# Substitutions in a minibinder against a bacterial thioredoxin-like protein

The surface this binder covers is made mostly of loops, with a little helix alongside, and offers both nonpolar side chains and exposed backbone. It belongs to a bacterial thioredoxin-like fold domain-containing protein.

Target sequence: MKASATVHIVGAPVACADGVKDTWRDVAEWAAGQLAAHFGESVQVQYFDLFDPARPPLPPGAQLPLVLVNGEVLSSGGKISVPAIRRQLEALGLHPDGH

Starting minibinder, 77 residues: SEPNKLYLIEVEIEDKNGNKVPYRMVVEKRPGQKELDVKYRGRPFRIEFSPDAKTATVTYKGKKQTVPLKPVSNYPQ

Folding the sequences together gives this model.
Amino acid sequence: MKASATVHIVGAPVACADGVKDTWRDVAEWAAGQLAAHFGESVQVQYFDLFDPARPPLPPGAQLPLVLVNGEVLSSGGKISVPAIRRQLEALGLHPDGH
Amino acid sequence: SEPNKLYLIEVEIEDKNGNKVPYRMVVEKRPGQKELDVKYRGRPFRIEFSPDAKTATVTYKGKKQTVPLKPVSNYPQ
């Protein structure tokens, strides 16, 4: 296996006026599908919430959603960005599976 | 127009064994919102925001606790 990477996404369910929304999990699952379609088995994507005992340690000042690639912060707050994750994975040497 | 803000709230609850444990929630507060009724991870809470948005009073099982509203964007370690 020439190159591989692990993407960790940390979020939480959010209590809103019209109910509890787990939107960051939904986006993370969608992102996982997009990245798997592009990179195949070389990328593993895993979502954790703040209450998961197995979640990665949060760096000081971390904002949600937090995206880590191979344990290093890619983004802190803002949106979960498939294009940004894809660019970082390519910079690490991952190649599209269908090419 | 002010954006909705996300806060971390931590209260003390009793677990199934009677032990006092911390219980955390992430809440979205709309501008001008005074209160929120929510079933979070299976537990019904009533949350009343202070006018200055620095604290919230959380009611659970008839007991009230007033706790700080901590912005999620500055989540402490």
């Amino acid at each position: 296996m020439k190159a591989s990477a692990t993407v960790h996404i940390v979020g939480a369910p959010v209590a809103c006026a019209d109910g509890v929304k787990d939107t960051w999990r939904d986006v993370a699952e969608w992102a996982a599908g997009q990245l798997a379609a592009h990179f195949g088995e070389s990328v593993q994507v895993q979502y954790f919430d703040l209450f998961d005992p197995a979640r990665p340690p949060l760096p000081p000042g971390a904002q949600l959603p937090l995206v880590l690639v191979n344990g290093e912060v890619l983004s802190s707050g803002g949106k979960i960005s498939v294009p940004a994750i894809r660019r970082q994975l390519e910079a690490l040497g991952l190649h599209p599976d269908g090419h | 127009s002010e954006p909705n803000k996300l806060y971390l709230i931590e209260v003390e609850i009793e677990d199934k064994n009677g032990n006092k444990v911390p219980y955390r929630m992430v809440v979205e507060k709309r501008p001008g919102q005074k209160e929120l009724d929510v079933k979070y991870r299976g537990r019904p809470f009533r949350i009343e925001f202070s006018p200055d948005a620095k604290t919230a009073t959380v009611t659970y099982k008839g007991k009230k606790q007033t706790v700080p509203l901590k912005p999620v964007s500055n989540y402490p370690q």

Every structure and effect on binding here is a computed prediction, presumably a fair guess, and none has been measured. Each trial alters the baseline, the best design so far, and its substitutions carry forward only if the modelled interaction gets stronger.

## Trial 1: R24L/V26P

On the binder's second strand, R24 grazes target F51, while V26 rests on target A12 and V14 and makes a backbone hydrogen bond with target A15. What do leucine and proline do here?

The modelled interaction stays about the same. L24 meets target L50, and P26 keeps valine's contacts and adds target W24, but binder R30 loses its salt bridge to target D18. The backbone bond survives, presumably because proline's carbonyl can still accept it.

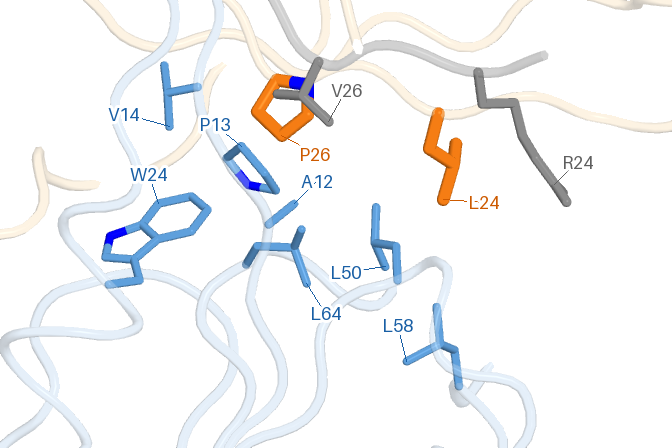
R24L/V26P near target A12, V14, W24 and L50, with old side chains gray, new ones orange and target residues blue. Throughout, dashed lines are the polar contacts of just the one model drawn; only those that persist from model to model count as bonds in the text.

## Trial 2: R30H/S73A

Binder loop residue R30 forms a salt bridge with target D18, and S73, on strand 7, brushes target Q63. What follows from substituting histidine and alanine?

Little changes in the modelled interaction. H30 only skims target A17, and A73 target L64, so the salt bridge appears dispensable.

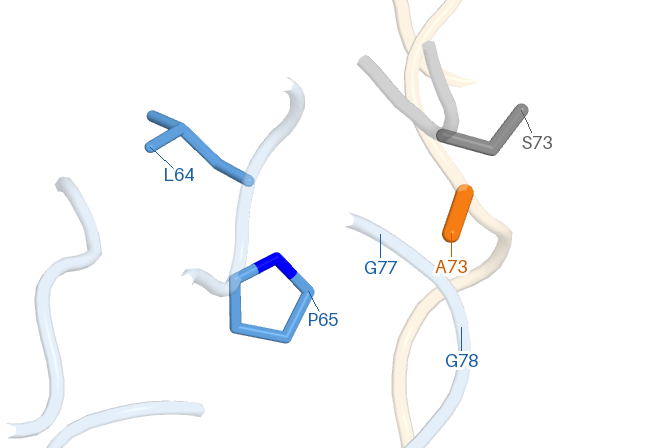
S73A beside target L64 and G78, with the old binder overlaid on the new pose.

## Trial 3: D37T/S73E

Binder D37, on strand 3, has no lasting target contact, and S73 lies at the edge of target Q63. How do threonine and glutamate fare?

They leave the modelled interaction much as it was. T37 finds no steady partner, and the longer E73 settles against target Q63 to no evident benefit.

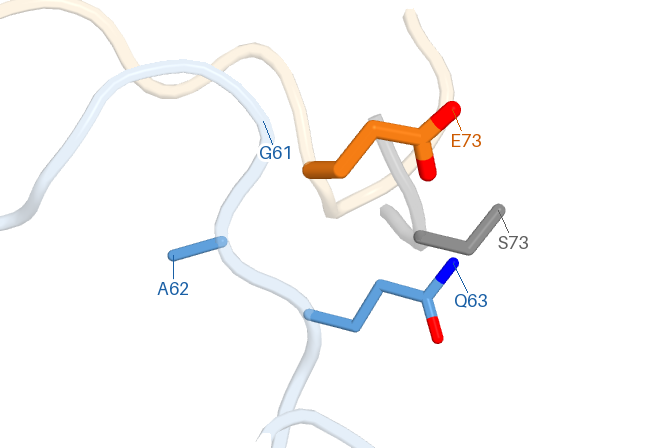
S73E with target G61, A62 and Q63.

## Trial 4: V26Y/Y40K

Binder V26 sits against target A12 and V14. Y40, on strand 3, lies against target P13, A15, V20 and F51 and hydrogen-bonds to the P13 backbone. What if they become tyrosine and lysine?

The modelled interaction gets far weaker, and the binder cannot be placed reliably. Tyrosine may crowd the valine's site, or lysine may replace the ring poorly. The trial cannot separate the two.

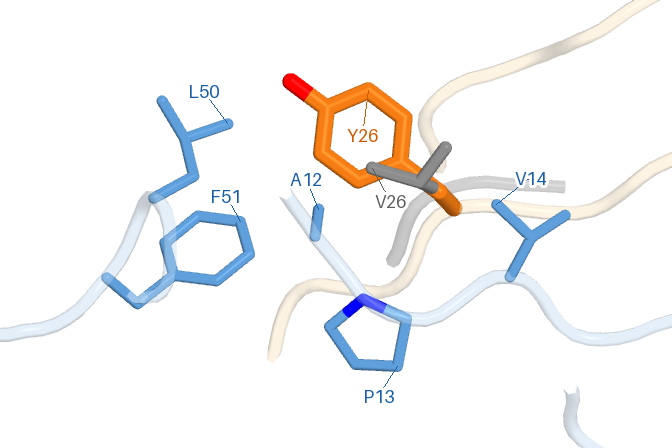
V26Y among target A12, V14, L50 and F51.

## Trial 5: V26Q/E28P

Binder V26 and E28, both on strand 2, make backbone hydrogen bonds with target A15, and E28 also touches target C16. What happens with glutamine and proline?

The result is a much weaker modelled interaction, with no dependable pose to inspect. Proline lacks a backbone NH and may break the pairing, while glutamine may be too polar for the valine's site.

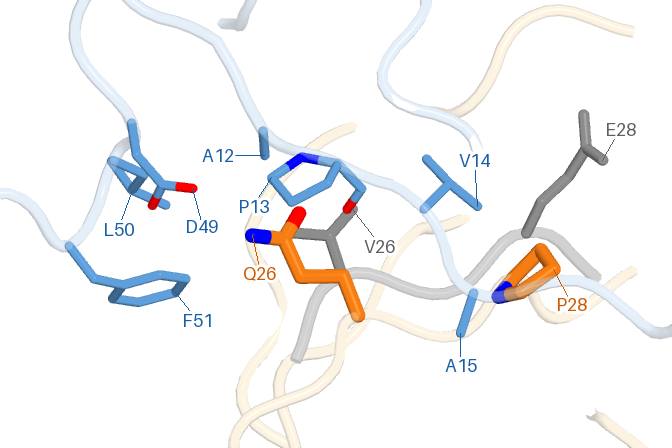
V26Q/E28P near target A12, V14, A15 and F51.

## Trial 6: Q33F/S73M

Binder loop residue Q33 makes glancing contact with target A17, as S73 does with target Q63. Do phenylalanine and methionine make a difference?

The modelled interaction holds roughly steady. Both hydrophobic side chains lie more fully against those same partners, which suggests that extra contact at these spots is worth little.

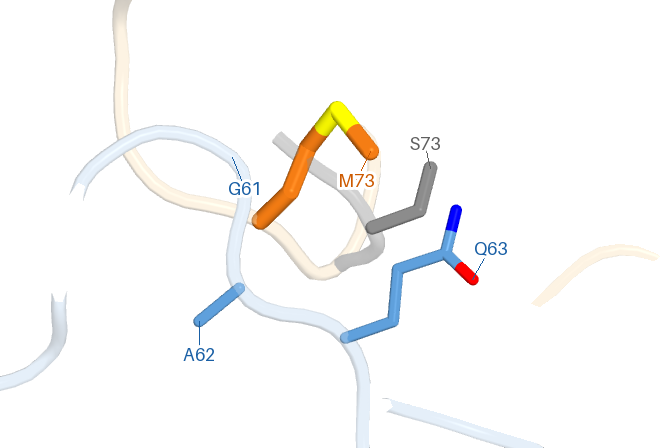
S73M beside target A62 and Q63, with the old binder overlaid on the new pose.

## Trial 7: V38L/Q77G

Binder V38, on strand 3, rests on target A15, while the terminal Q77 has no steady partner. What comes of leucine and glycine?

The modelled interaction weakens. L38 still meets target A15, but binder L36 no longer does, and G77 remains unengaged. The larger leucine may displace its neighbour, though an effect of the glycine cannot be excluded.

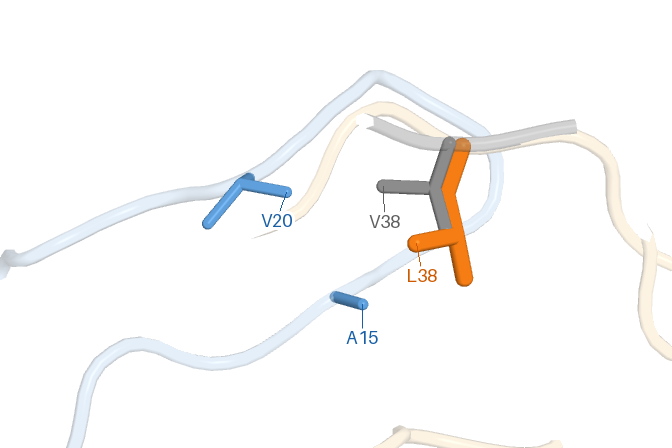
V38L with target A15 and V20.

## Trial 8: V26I

Binder V26 fits against target A12 and V14 and bonds to the backbone of target A15. What does isoleucine, one carbon larger, change?

There is no appreciable shift in the modelled interaction. I26 keeps those contacts and also reaches target L50, so the site seems to tolerate a slightly larger branched side chain without rewarding it.

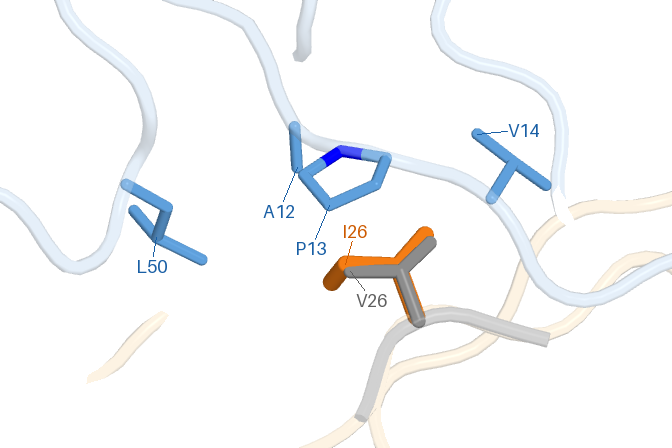
V26I among target A12, P13, V14 and L50.

## Trial 9: R24A

The binder's long, charged R24 only brushes target F51. What happens when it is cut back to alanine?

The modelled interaction gets stronger, and R24A enters the baseline. Binder A24 sits against target F51, probably because a methyl group lets the ring approach without having to accommodate a bulky charge. Leucine gave no gain in trial 1, although it came with V26P, so small size may matter as well as nonpolar character.

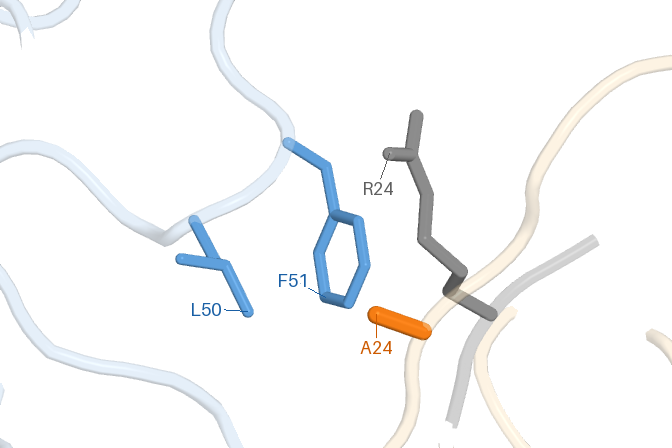
R24A beside target L50 and F51.

## Trial 10: N74P

N74, in the binder's tail loop, has no persistent target contact. How does proline do there?

It makes the modelled interaction weaker, even though P74 now lies against target Q63. The contacts do not explain this; proline may restrict the tail's backbone unfavorably.

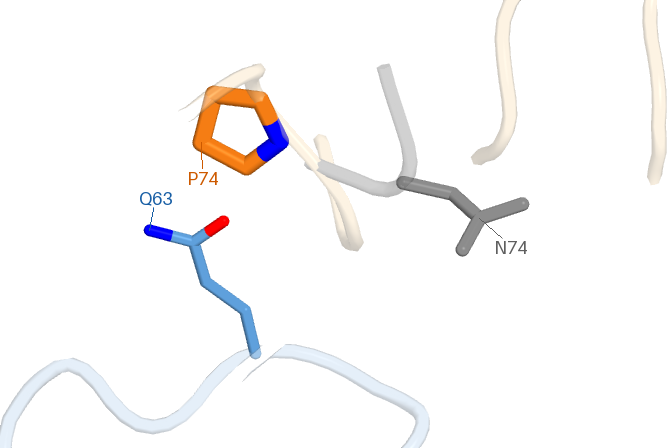
N74P near target Q63, with the old binder overlaid on the new pose.

## Trial 11: R30T/S73G

In the current baseline, binder R30 skims target A17 and D18, and S73 skims target Q63, L64 and G78. What is the effect of shortening them to threonine and glycine?

A stronger modelled interaction results, and both substitutions carry forward. T30 has no steady contact, G73 merely grazes target Q63, and binder L36 leaves target A17, so these contacts offer no explanation. Glycine's flexibility might help neighbouring binder V72 pair with the backbone of target L64, but either substitution could be responsible.

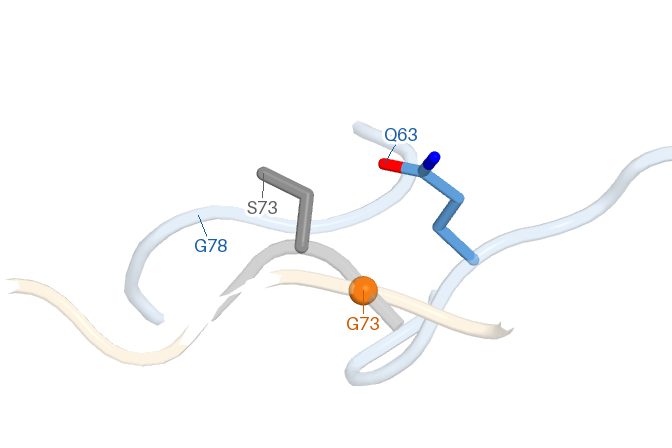
S73G with target Q63 and G78.

## Trial 12: P68Y/G73A

Binder P68, on strand 6, makes no steady target contact, and G73 lightly touches target Q63. What do tyrosine and alanine bring?

The modelled interaction becomes weaker. Y68 finds no partner, and A73 leans on target Q63. Binder V72 gains packing against target L64 but loses its backbone hydrogen bond to it. That exchange may be the cost, though it cannot be pinned on alanine alone.

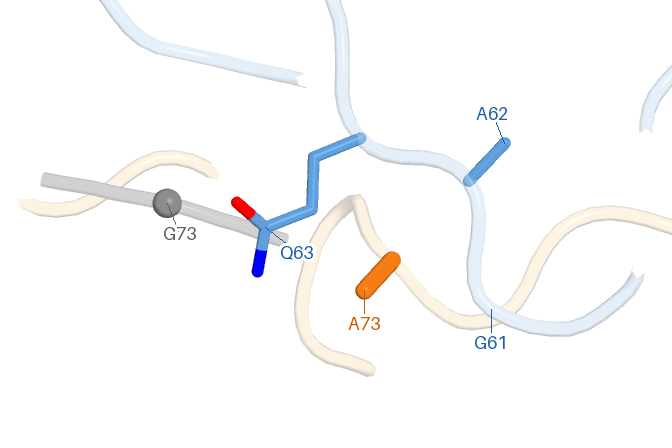
G73A beside target A62 and Q63, with the old binder overlaid on the new pose.

## Trial 13: G73Q

Binder G73 has no side chain and only faint contact with target Q63. What if glutamine replaces it, with nothing else changed?

This weakens the modelled interaction. Q73 loosely brushes target W24, L64 and G78, and binder V72 gains packing on target L64. This baseline apparently prefers glycine, perhaps for its backbone freedom, as the contacts show no clear cause.

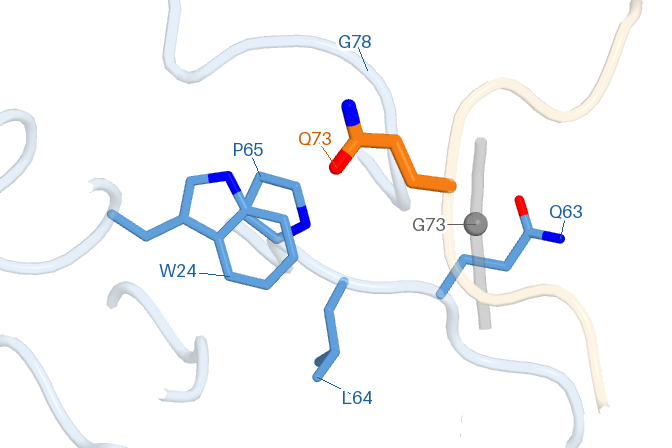
G73Q among target W24, Q63, L64 and G78.

## Trial 14: Y40L/R41M

Binder Y40 spans target P13, A15, V20 and F51, and R41, in the following loop, rests on target F51. How do leucine and methionine compare?

The modelled interaction is far weaker. L40 retains only target V20, and M41 has no stable contact. Binder V27 leaves target A15, while binder L36 gains target C16. Losing the ring's broad coverage and its hydrogen bond with little in return probably contributes, as may the loss at position 41.

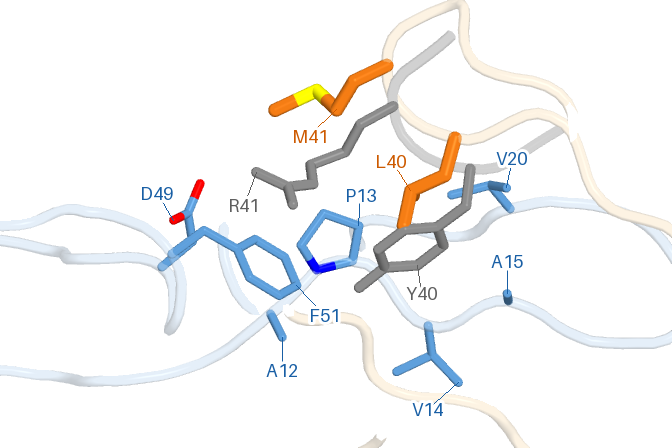
Y40L/R41M near target P13, A15, V20 and F51.

## Trial 15: Y40I/V72A

Binder Y40 hydrogen-bonds to target P13 and covers the surface around it, while V72, on strand 7, pairs with the backbone of target L64. Where do isoleucine and alanine lead?

They lead to a weaker modelled interaction. I40 keeps target A15 and F51 but loses P13 and V20, and A72 preserves the backbone bond. Binder Y23 and L36 pick up target F51 and A17 respectively, while binder V27 leaves target A15. Two smaller side chains may simply fill the interface less well.

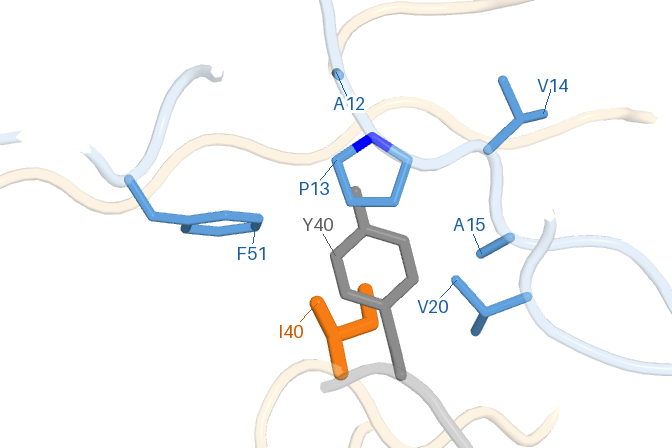
Y40I with target P13, A15, V20 and F51.

## Trial 16: M25I/R41M

Binder M25, on strand 2, just reaches target F51, and R41 lies against the same ring. What happens with isoleucine and methionine?

The modelled interaction loses strength. M41 contacts target P13 and F51, but I25 has no steady partner and binder V27 loses target A15. The branched isoleucine may disturb the strand, or arginine may suit position 41 better.

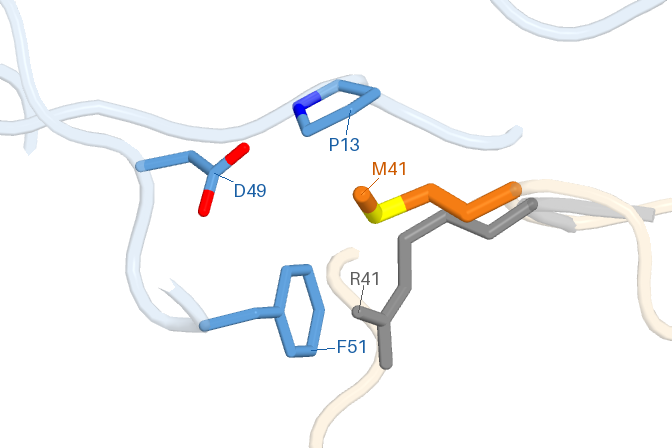
R41M beside target P13, D49 and F51.

## Trial 17: Y40D/V72L

Binder Y40 covers target P13, A15, V20 and F51, and V72 holds target L64 through a backbone bond. What do aspartate and leucine do?

The modelled interaction strengthens, and both join the baseline. D40 only grazes target V20, while L72 keeps the backbone bond and adds nonpolar contact with target L64. Binder L6 gains target V14, and binder L8 and V26 meet target F51 as binder R41 leaves it. Binder V27 loses target A15.

The binder seems to resettle, with other hydrophobic residues making up for the tyrosine. Neither substitution is tested alone, so the gain belongs to the pair.

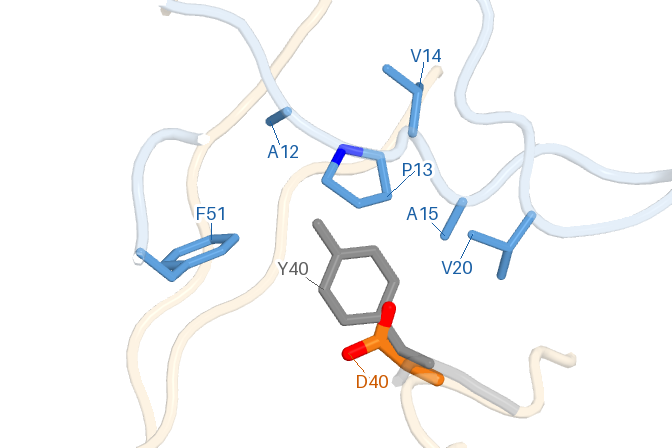
Y40D near target P13, A15, V20 and F51.

## Trial 18: E28M/V38A

Binder E28 bonds to the backbone of target A15 and touches target C16, while V38 rests on target A15. How does the design respond to methionine and alanine?

The modelled interaction is essentially unchanged, so the baseline stays. M28 keeps both of glutamate's contacts, suggesting that the charge is unnecessary. A38 scarcely reaches target A15, and binder L36 loses it. Trial 7 shares that L36 loss, so it is unlikely to explain the earlier outcome by itself.

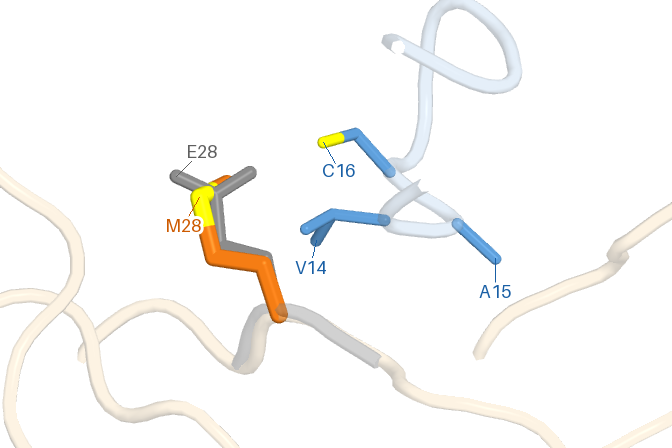
E28M with target V14, A15 and C16.

## The resulting design

The best design comes from trial 17 and carries R24A/R30T/Y40D/V72L/S73G. Its modelled interaction is far stronger than the starting design's, and its interface is predicted with confidence.

Final sequence: SEPNKLYLIEVEIEDKNGNKVPYAMVVEKTPGQKELDVKDRGRPFRIEFSPDAKTATVTYKGKKQTVPLKPLGNYPQ

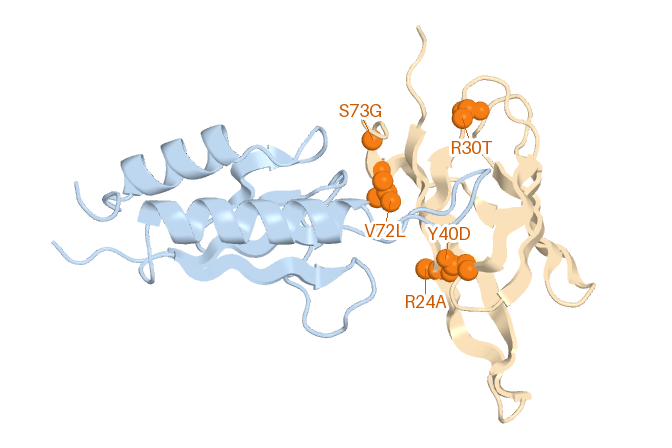
The whole final complex, with the target pale blue, the binder pale orange and side chains that differ from the start as orange spheres.

## What does this target want from a binder?

The predictions favor backbone pairing at two places, surrounded by nonpolar contact. Binder V26 and E28 hydrogen-bond to target A15, which binder L36 and V38 also cover, and binder L72 both bonds to and lies against target L64. Binder L8, A24 and V26 gather around target F51, while binder L6 and Y75 cover target V14 and W24.

On the binder, they favor a small alanine at 24, a compact nonpolar residue at 26 and glycine at 73. Leucine at 72 does well together with aspartate at 40, and position 28 accepts glutamate or methionine with its backbone bond intact. Extra contact with target Q63 and a salt bridge to target D18 show little predicted value.

The predictions argue against glutamine at binder position 73 and proline at 74. Paired substitutions also warn, less directly, against tyrosine or glutamine at 26, proline at 28, leucine at 38 and methionine at 41. Replacing binder Y40 calls for care: designs with lysine, leucine or isoleucine there all have weaker modelled interactions, and the one favored replacement comes with new hydrophobic contacts to target V14, F51 and L64.